# Designing a nanobody against human NXNL2

The target was human nucleoredoxin-like protein 2 (NXNL2): MVDILGERHLVTCKGATVEAEAALQNKVVALYFAAARCAPSRDFTPLLCDFYTALVAEARRPAPFEVVFVSADGSSQEMLDFMRELHGAWLALPFHDPYRHELRKRYNVTAIPKLVIVKQNGEVITNKGRKQIRERGLACFQDWVEAADIFQNFSV

The starting nanobody, numbered sequentially along its chain, was: QLQLVESGGGLVQPGGSLRLSCEASGFTFSDYAMGWYRQAPGKQRELVAFITSGGSTNYADSVKGRFTISRDNAKNTVYLQMNSLRPEDTAIYYCAAGEYTIVWDSGSYEVTYDYWGKGTPVTVSS

This is the structural model for those sequences.
């Protein structure tokens, strides 16, 4: 993840700061563009949470997978409340980081929610992550991890 | 893959009622927005109603108050209850499944339908 989030910091729902490099290295990364007041985002977030929880949080061997929330919320408090209410135990770009807008432009995100699955160098594996999770569930992760050339034991 | 099969169409007199059903085969039915569209001969396909995965509904002005969309996630089925039918409701009715989004700059809904049924014909005639 060095190429697109390199020296940046990410935040947890409790406001703790982590280094993007350390948190994301050797993982498939999902960029999640969403907002608290967006009804389709609120409808999808629980499904993404279930997917993440099964792969990472409750797995015997956690998958090499991380979600980075890129908020379109109007305030830091709305962003954090959304994360606490519906999100899994994943990460976010800080609300005040202007890079939120650069990522939207880079991946041509014109509507939300959007789930873009990327390699370590920021190359798109798929911009249809939302659809793939809905249609294939956990099985879609095997395709993502193969496309990312990551070799790590995990439970699927 | 998600597959959609409509039923319940037929011939009905003006003022009558029909209930269309659309059964989906797929384990993620509850995560889709579902819509009913119709196409009369010589016309473009038009939205009749849609229902979000969260249960919110939207209707074309021409059918408001007469038609009701609903879903039963346990049966993987979406319904269209059509009351007070008129000859202009004559069309082939299609079930569709897809994603709904909010367009960032405008805040408008956008629906992208990935799956369509084959359609069920409805004729409203004396």
């Amino acid at each position: 993840m060095v190429d697109i989030l390199g020296e940046r910091h990410l935040v947890t729902c409790k406001g703790a700061t982590v280094e993007a490099e350390a948190a994301l290295q050797n993982k498939v990364v999902a960029l999640y563009f969403a907002a608290a007041r967006c009804a389709p985002s609120r409808d999808f977030t629980p499904l993404l949470c279930d997917f993440y929880t099964a792969l990472v949080a409750e797995a015997r061997r956690p998958a090499p997978f991380e979600v980075v929330f890129v908020s379109a919320d109007g305030s830091s408090q709305e962003m954090l409340d959304f994360m606490r209410e519906l999100h899994g135990a994943w990460l976010a770009l800080p609300f005040h980081d202007p890079y939120r807008h650069e990522l939207r432009k880079r991946y041509n995100v014109t509507a939300i929610p959007k789930l873009v699955i990327v390699k370590q160098n920021g190359e798109v594996i798929t911009n249809k992550g939302r659809k793939q999770i809905r249609e294939r569930g956990l099985a879609c992760f095997q395709d993502w991890v193969e496309a990312a050339d990551i070799f790590q034991n995990f439970s699927v | 893959q998600l597959q959609l099969v409509e039923s319940g169409g037929g011939l009905v007199q003006p003022g009558g009622s029909l209930r269309l059903s659309c059964e989906a085969s797929g384990f993620t039915f509850s995560d889709y927005a579902m819509g009913w569209y119709r196409q009369a001969p010589g016309k473009q396909r038009e939205l009749v109603a849609f229902i979000t995965s969260g249960g919110s509904t939207n209707y074309a002005d021409s059918v408001k108050g007469r038609f009701t969309i609903s879903r039963d996630n346990a049966k993987n089925t979406v319904y269209l209850q059509m009351n007070s039918l008129r000859p202009e409701d004559t069309a082939i009715y299609y079930c569709a499944a897809g994603e709904y989004t909010i367009v960032w700059d405008s805040g408008s809904y956008e629906v992208t339908y990935d799956y369509w049924g084959k359609g069920t014909p409805v004729t409203v005639s004396s």

All structures and binding outcomes here were computed predictions, and none was measured experimentally.

1. We begin with Y32D/W104D, which sharply decreased predicted affinity relative to the starting design, our first baseline. The binder's Tyr32 had rested against target Arg134 and hydrogen-bonded to Glu135. Its Trp104, in CDR3, had lain against target Ala72, Arg104, Val109 and Ile112, with a backbone hydrogen bond to Thr110. With two aspartates, the nanobody could not be placed reliably. A negative charge may be unwelcome both near Glu135 and in that largely nonpolar patch, but the trial did not separate the two.

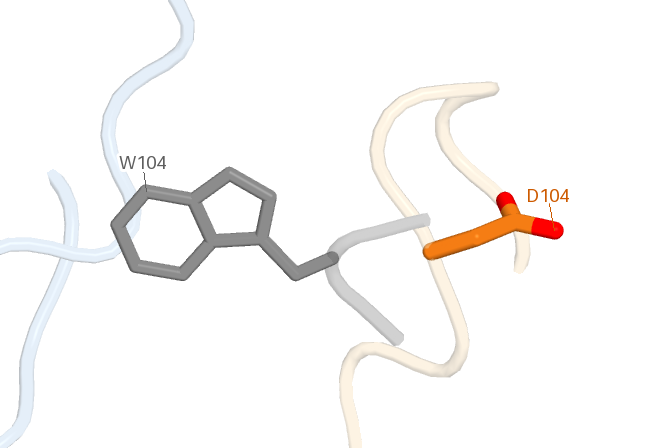
W104D, with the old binder laid onto the new pose, the old side chain gray and the new one orange; target residues, blue in close-ups, are too distant to be drawn here. Throughout, dashed lines are the polar contacts of just the one model drawn; only those that persist from model to model count as bonds in the text.

2. With F50Y/V103E, the nanobody was expected to be a weaker binder, and the baseline stood. The binder's Phe50, in CDR2, had no lasting contact with the target, while its Val103, in CDR3, only grazed target Thr110 and Ala111. Yet the variant had no dependable binding position, a result those sparse contacts did not explain.

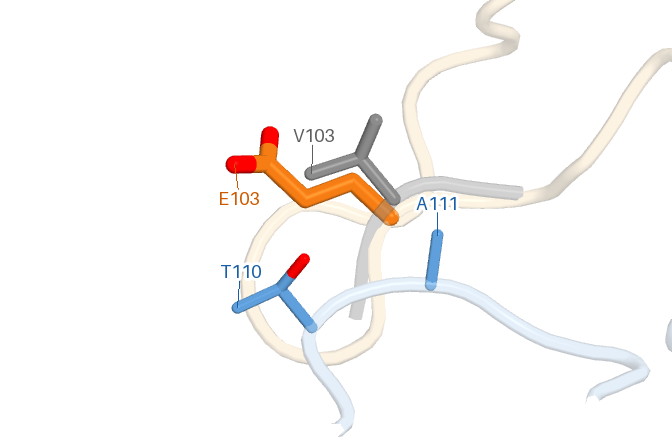
V103E, shown with target Thr110 and Ala111.

3. V103E/W104Y came out slightly ahead in the prediction and became the baseline. The binder's Glu103 brushed the target as lightly as valine had. Its Tyr104 kept the backbone bond and the contacts with target Ala72 and Arg104, but leaned on Thr110 in place of Val109 and Ile112. Elsewhere, binder Tyr100 gained packing against target Asp43. Neither substitution could be credited alone, although tolerance of Glu103 here suggested that F50Y had been the difficulty in the previous trial.

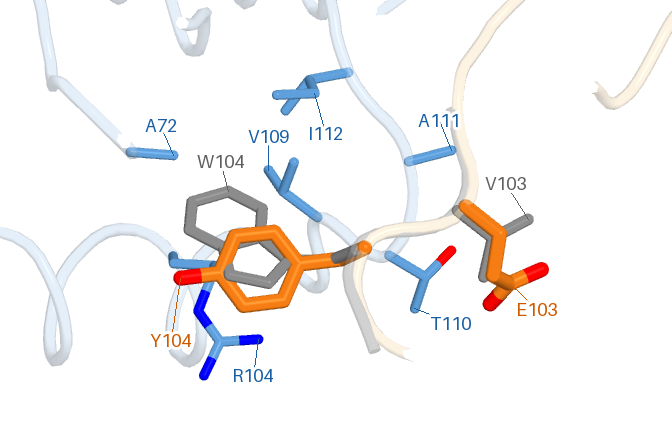
V103E/W104Y, shown with target Ala72, Arg104 and Val109 through Ile112.

4. Y104W/S108T left predicted affinity essentially unchanged, so it was not adopted. The restored tryptophan reached target Ile112 and gave up packing against Thr110, while keeping the backbone bond. Binder position 108, also in CDR3, made no persistent contact as serine or threonine. The two aromatic rings seemed roughly interchangeable in this setting.

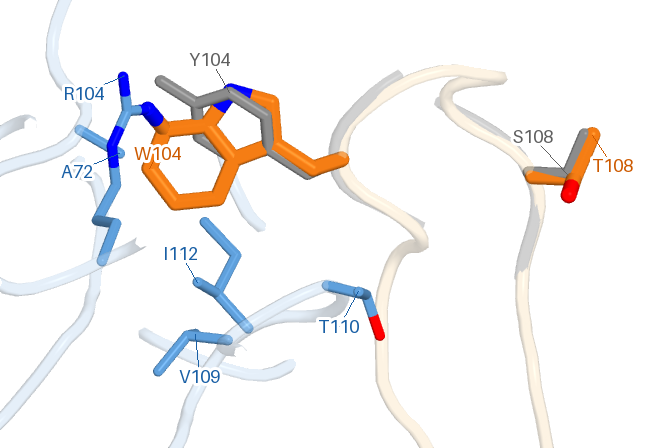
Y104W/S108T, shown with target Ala72, Arg104, Val109, Thr110 and Ile112.

5. Next came Y104L, and predicted affinity increased. Leucine let go of target Ala72 and Arg104 and settled against Thr110 and Ile112, with the backbone bond intact. The binder's Ser53, in CDR2, lost its hydrogen bond to target Asp43. Because this was a single substitution, the gain belonged to leucine, and it entered the baseline. Its compact, branched side chain may have fitted the nonpolar surface better than tyrosine's ring. Merely reaching Ile112 was probably not the reason, since tryptophan had done that too.

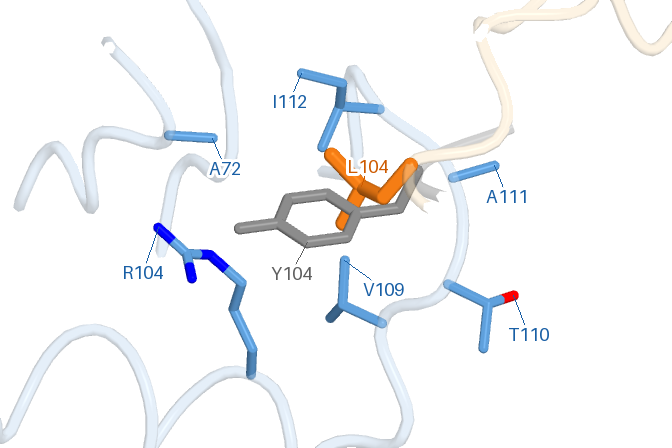
Y104L, shown with target Ala72, Arg104 and Val109 through Ile112.

6. S53R/L104W fell far behind in the prediction and was dropped. The binder's Arg53 hydrogen-bonded to the backbone of target Asp43, and its Trp104 spread across target Phe33, Ala72, Arg104, Val109 and Ile112. Binder Asp105 also gained a salt bridge to target Arg104. Against that, binder Thr28 lost its hydrogen bond to the backbone of target Arg134, and binder Tyr100 lost both its packing against Asp43 and its backbone bond to Arg130. The larger side chains may have won local contacts at the expense of the fit elsewhere.

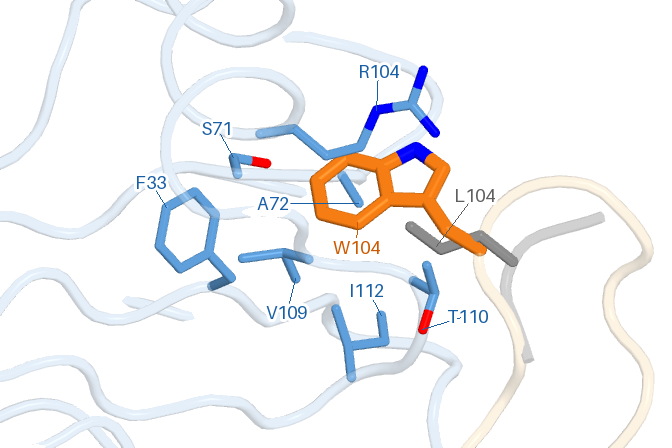
L104W, shown with target Phe33, Ser71, Ala72, Arg104, Val109, Thr110 and Ile112.

7. For L104W/T112Y, predicted affinity was much lower, and the baseline held. The binder's Leu104 had sat against target Thr110 and Ile112, whereas its own Thr112, in CDR3, had no regular partner on the target. The new complex was too uncertain for its contacts to be read. A bulky tyrosine might have disturbed the loop's shape, but that remained a guess.

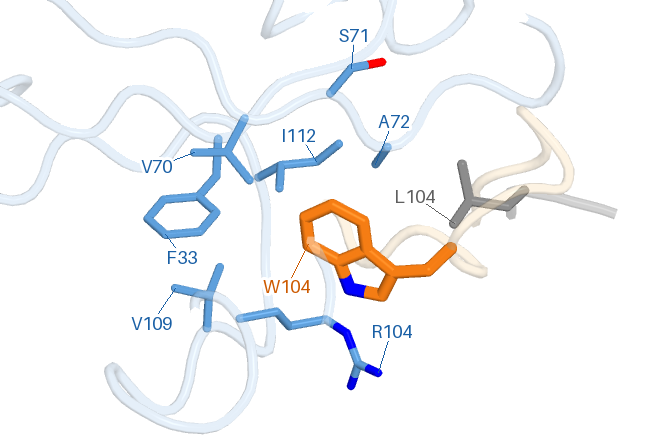
L104W, with the old binder laid onto the new pose, shown with target Phe33, Val70, Ser71, Ala72, Arg104, Val109 and Ile112.

8. S53T/L104W was expected to hurt binding and was not kept. The binder's Thr53 formed a hydrogen bond to target Asp43, and tryptophan again covered Ala72, Arg104, Val109 and Ile112. However, binder Thr28 and Tyr100 lost the same contacts as in trial 6. The repetition suggested that the shared tryptophan shifted how this baseline sat on the target, although position 53 had changed both times as well.

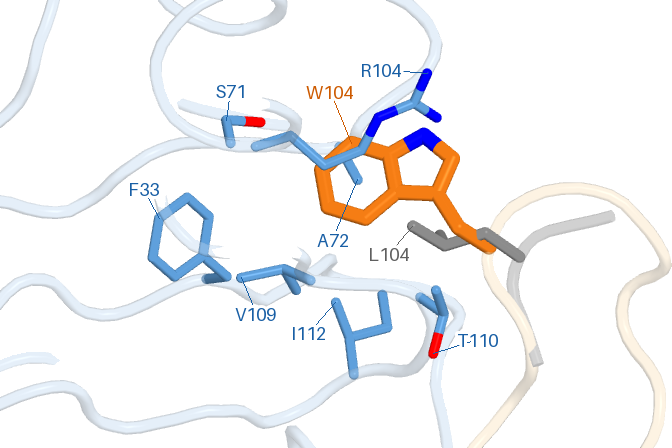
L104W, shown among target Phe33, Ser71, Ala72, Arg104, Val109, Thr110 and Ile112.

9. With S53Y/I102M, predicted affinity increased greatly, giving a new baseline. The binder's Tyr53 lay against target Asp43, which serine had hardly reached. In CDR3, Met102 kept the contact with target Cys38 and the backbone bond to Ile112, and packed against Ile112 in place of Pro40. Over in CDR1, Asp31 gained contact with target Phe44 and salt bridges to Arg130 and Arg134. Hydrogen bonds from binder Thr28, Glu99 and Tyr100 to target Arg134, Lys131 and Asp43, respectively, were lost. The broad ring and flexible methionine may together have seated Asp31 better against the arginines, but their separate shares were unknown.

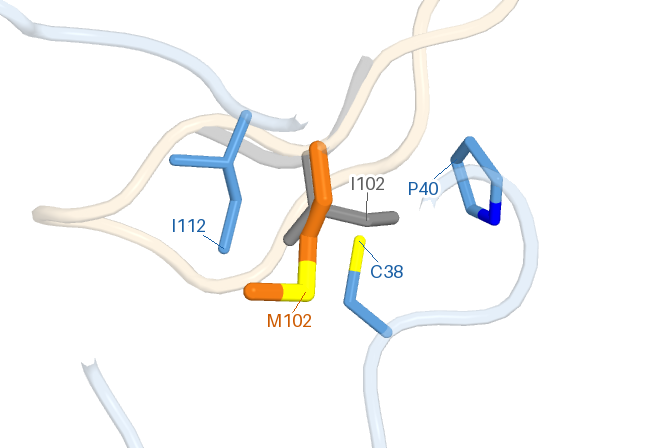
I102M, shown with target Cys38, Pro40 and Ile112.

10. S56R/L104W came out about level in the prediction, and the baseline was retained. Binder position 56, in CDR2, made no sustained target contact before or after. Leu104 had by now been touching target Val109, Thr110 and Ile112. Tryptophan traded the Thr110 packing for Phe33, Ala72 and Arg104, and binder Asp105 again paired with that arginine. Tryptophan could evidently be accommodated here, but the wider footprint came with no net predicted benefit.

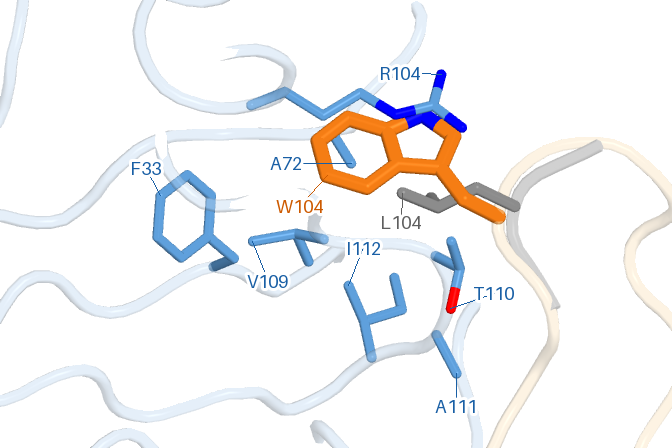
L104W, shown with target Phe33, Ala72, Arg104 and Val109 through Ile112.

11. The Y53S/M102I/L104M variant was expected to be a far weaker binder and was set aside. The binder's Ser53 hydrogen-bonded to target Asp43, its Ile102 returned to Pro40, and its Met104 touched target Arg104, Thr110 and Ile112. Despite some added packing elsewhere, binder Asp31 lost Phe44 and its salt bridges to Arg130 and Arg134. Undoing trial 9 was a plausible cause, though Met104 could have contributed.

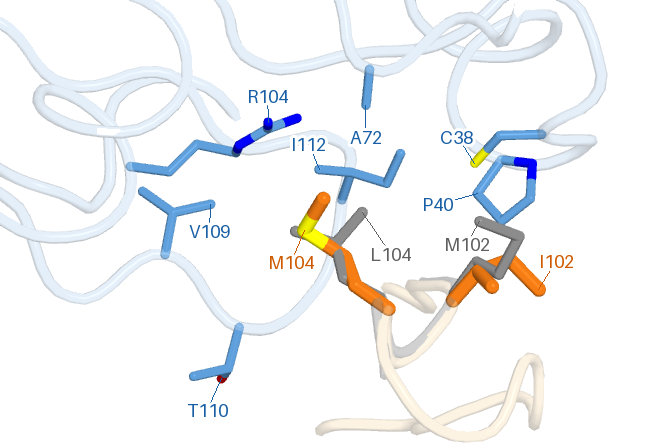
M102I/L104M, shown with target Cys38, Pro40, Ala72, Arg104, Val109, Thr110 and Ile112.

12. Y53M/M102I/L104W lowered predicted affinity steeply, leaving the baseline in place. The binder's Met53 still lay against target Asp43, its Ile102 moved back to Pro40, and its Trp104 met target Ala72, Arg104 and Ile112. Binder Tyr100 regained its hydrogen bond to Asp43, yet Asp31 suffered the same losses as in trial 11. Simply covering Asp43 thus appeared insufficient. The Asp31 salt bridges seemed to depend on Tyr53, Met102 or both.

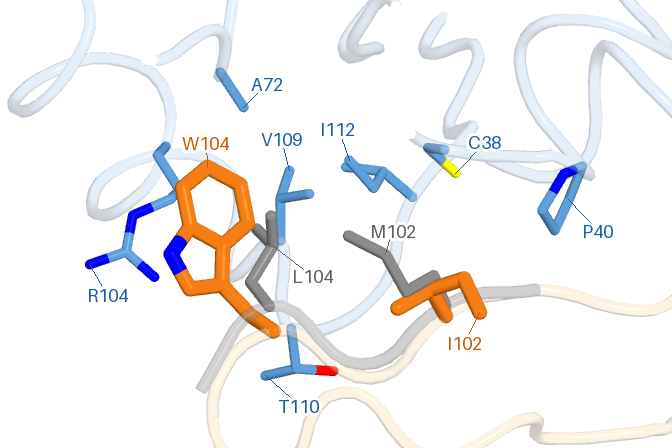
M102I/L104W, shown with target Cys38, Pro40, Ala72, Arg104, Val109, Thr110 and Ile112.

13. Y100V came out behind in the prediction, so tyrosine stayed. This CDR3 ring had spanned target Ala39 and Pro40. Valine kept Pro40 and the backbone bond to Arg130 but no longer reached Ala39. Other contacts shifted too: binder Asp31 exchanged packing against target Leu47 and Arg134 for Asp43, and binder Leu104 lost target Val109. Valine was probably too short to cover this surface and brace the surrounding loops.

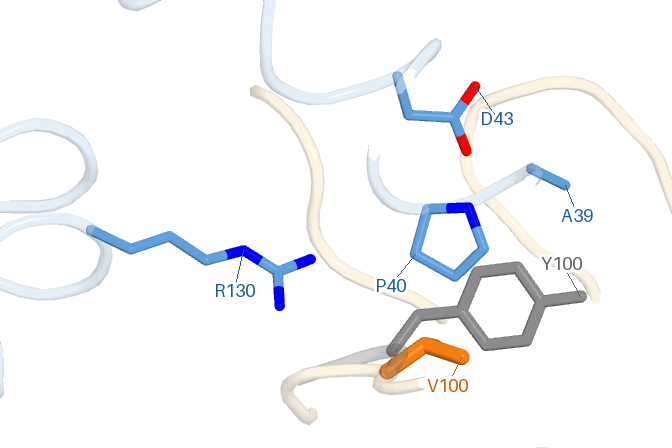
Y100V, shown with target Ala39, Pro40, Asp43 and Arg130.

14. With F27G/S30R/Y113F, predicted affinity was higher, and all three substitutions were carried forward. In CDR1, Ser30 had only skimmed target Leu47 and Arg134. Arg30 lay along Leu47, which binder Asp31 gave up, and formed a salt bridge with target Asp50. Arginine suits such a spot, with a hydrocarbon stem for the leucine and a positive tip for the aspartate. Binder positions 27 and 113 had no consistent target contact in either form. Arg30 was therefore the likeliest contributor, although effects of the other two on loop shape could not be excluded.

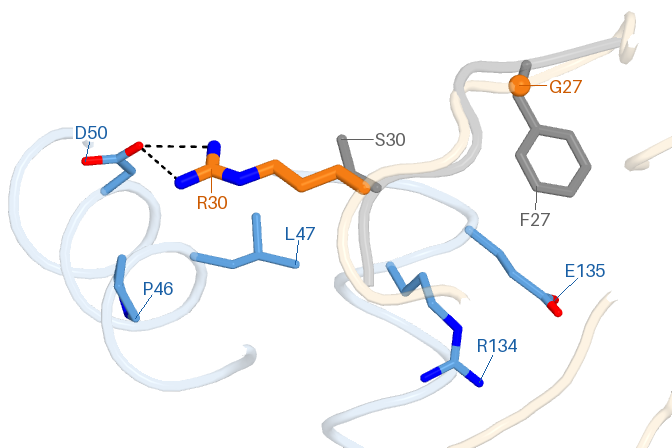
F27G/S30R, shown with target Pro46, Leu47, Asp50, Arg134 and Glu135.

That trial produced the best design overall, which carried F27G/S30R/S53Y/I102M/V103E/W104L/Y113F. Its interface was modelled with confidence, and it was expected to be a much stronger binder than the starting nanobody.

Its sequence was: QLQLVESGGGLVQPGGSLRLSCEASGGTFRDYAMGWYRQAPGKQRELVAFITYGGSTNYADSVKGRFTISRDNAKNTVYLQMNSLRPEDTAIYYCAAGEYTMELDSGSYEVTFDYWGKGTPVTVSS

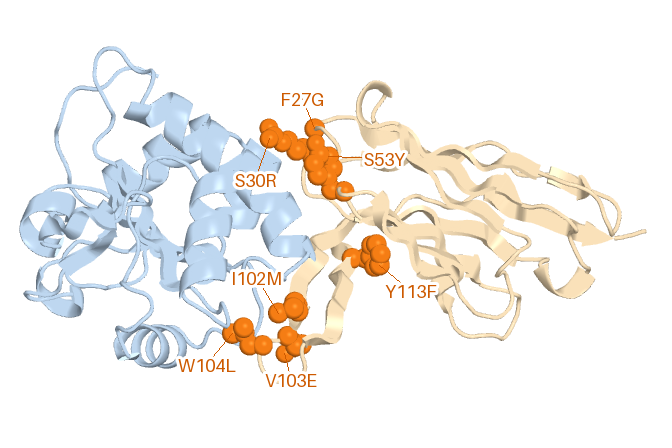
The whole final complex, with the target pale blue, the binder pale orange and the side chains that differ from the start as orange spheres.

So what did this target want from a binder? In CDR3, the predictions favored nonpolar side chains on a backbone that hydrogen-bonded to target Thr110 and Ile112. Leucine at binder position 104 did better than tyrosine, and no design that restored tryptophan moved ahead. At position 100, tyrosine over target Ala39 and Pro40 was preferred to valine, and binder Tyr109 shared that surface in the final model. The largest predicted gain came from pairing Met102, against target Cys38 and Ile112, with the CDR2 ring of Tyr53, against target Asp43.

Around that core, the predictions favored complementary charges. The binder's Asp31 and Glu99 met the basic patch of target Arg130 and Arg134, its Asp114 paired with Lys131, and its Arg30 reached Asp50. Binder Tyr32 and Tyr115 added contacts with target Arg134 and Glu135, respectively. Most of these roles were read from the modelled structure and were never tested singly.

The predictions disfavored placing aspartates at binder positions 32 and 104 together, shrinking Tyr100 to valine, and giving up the Tyr53 and Met102 pair. New tyrosines at binder positions 50 and 112 also warranted caution, since each appeared in a variant that could not be placed reliably. Extra contacts from a larger side chain were no guarantee of higher predicted affinity, and each substitution had to be judged by what happened across the whole interface.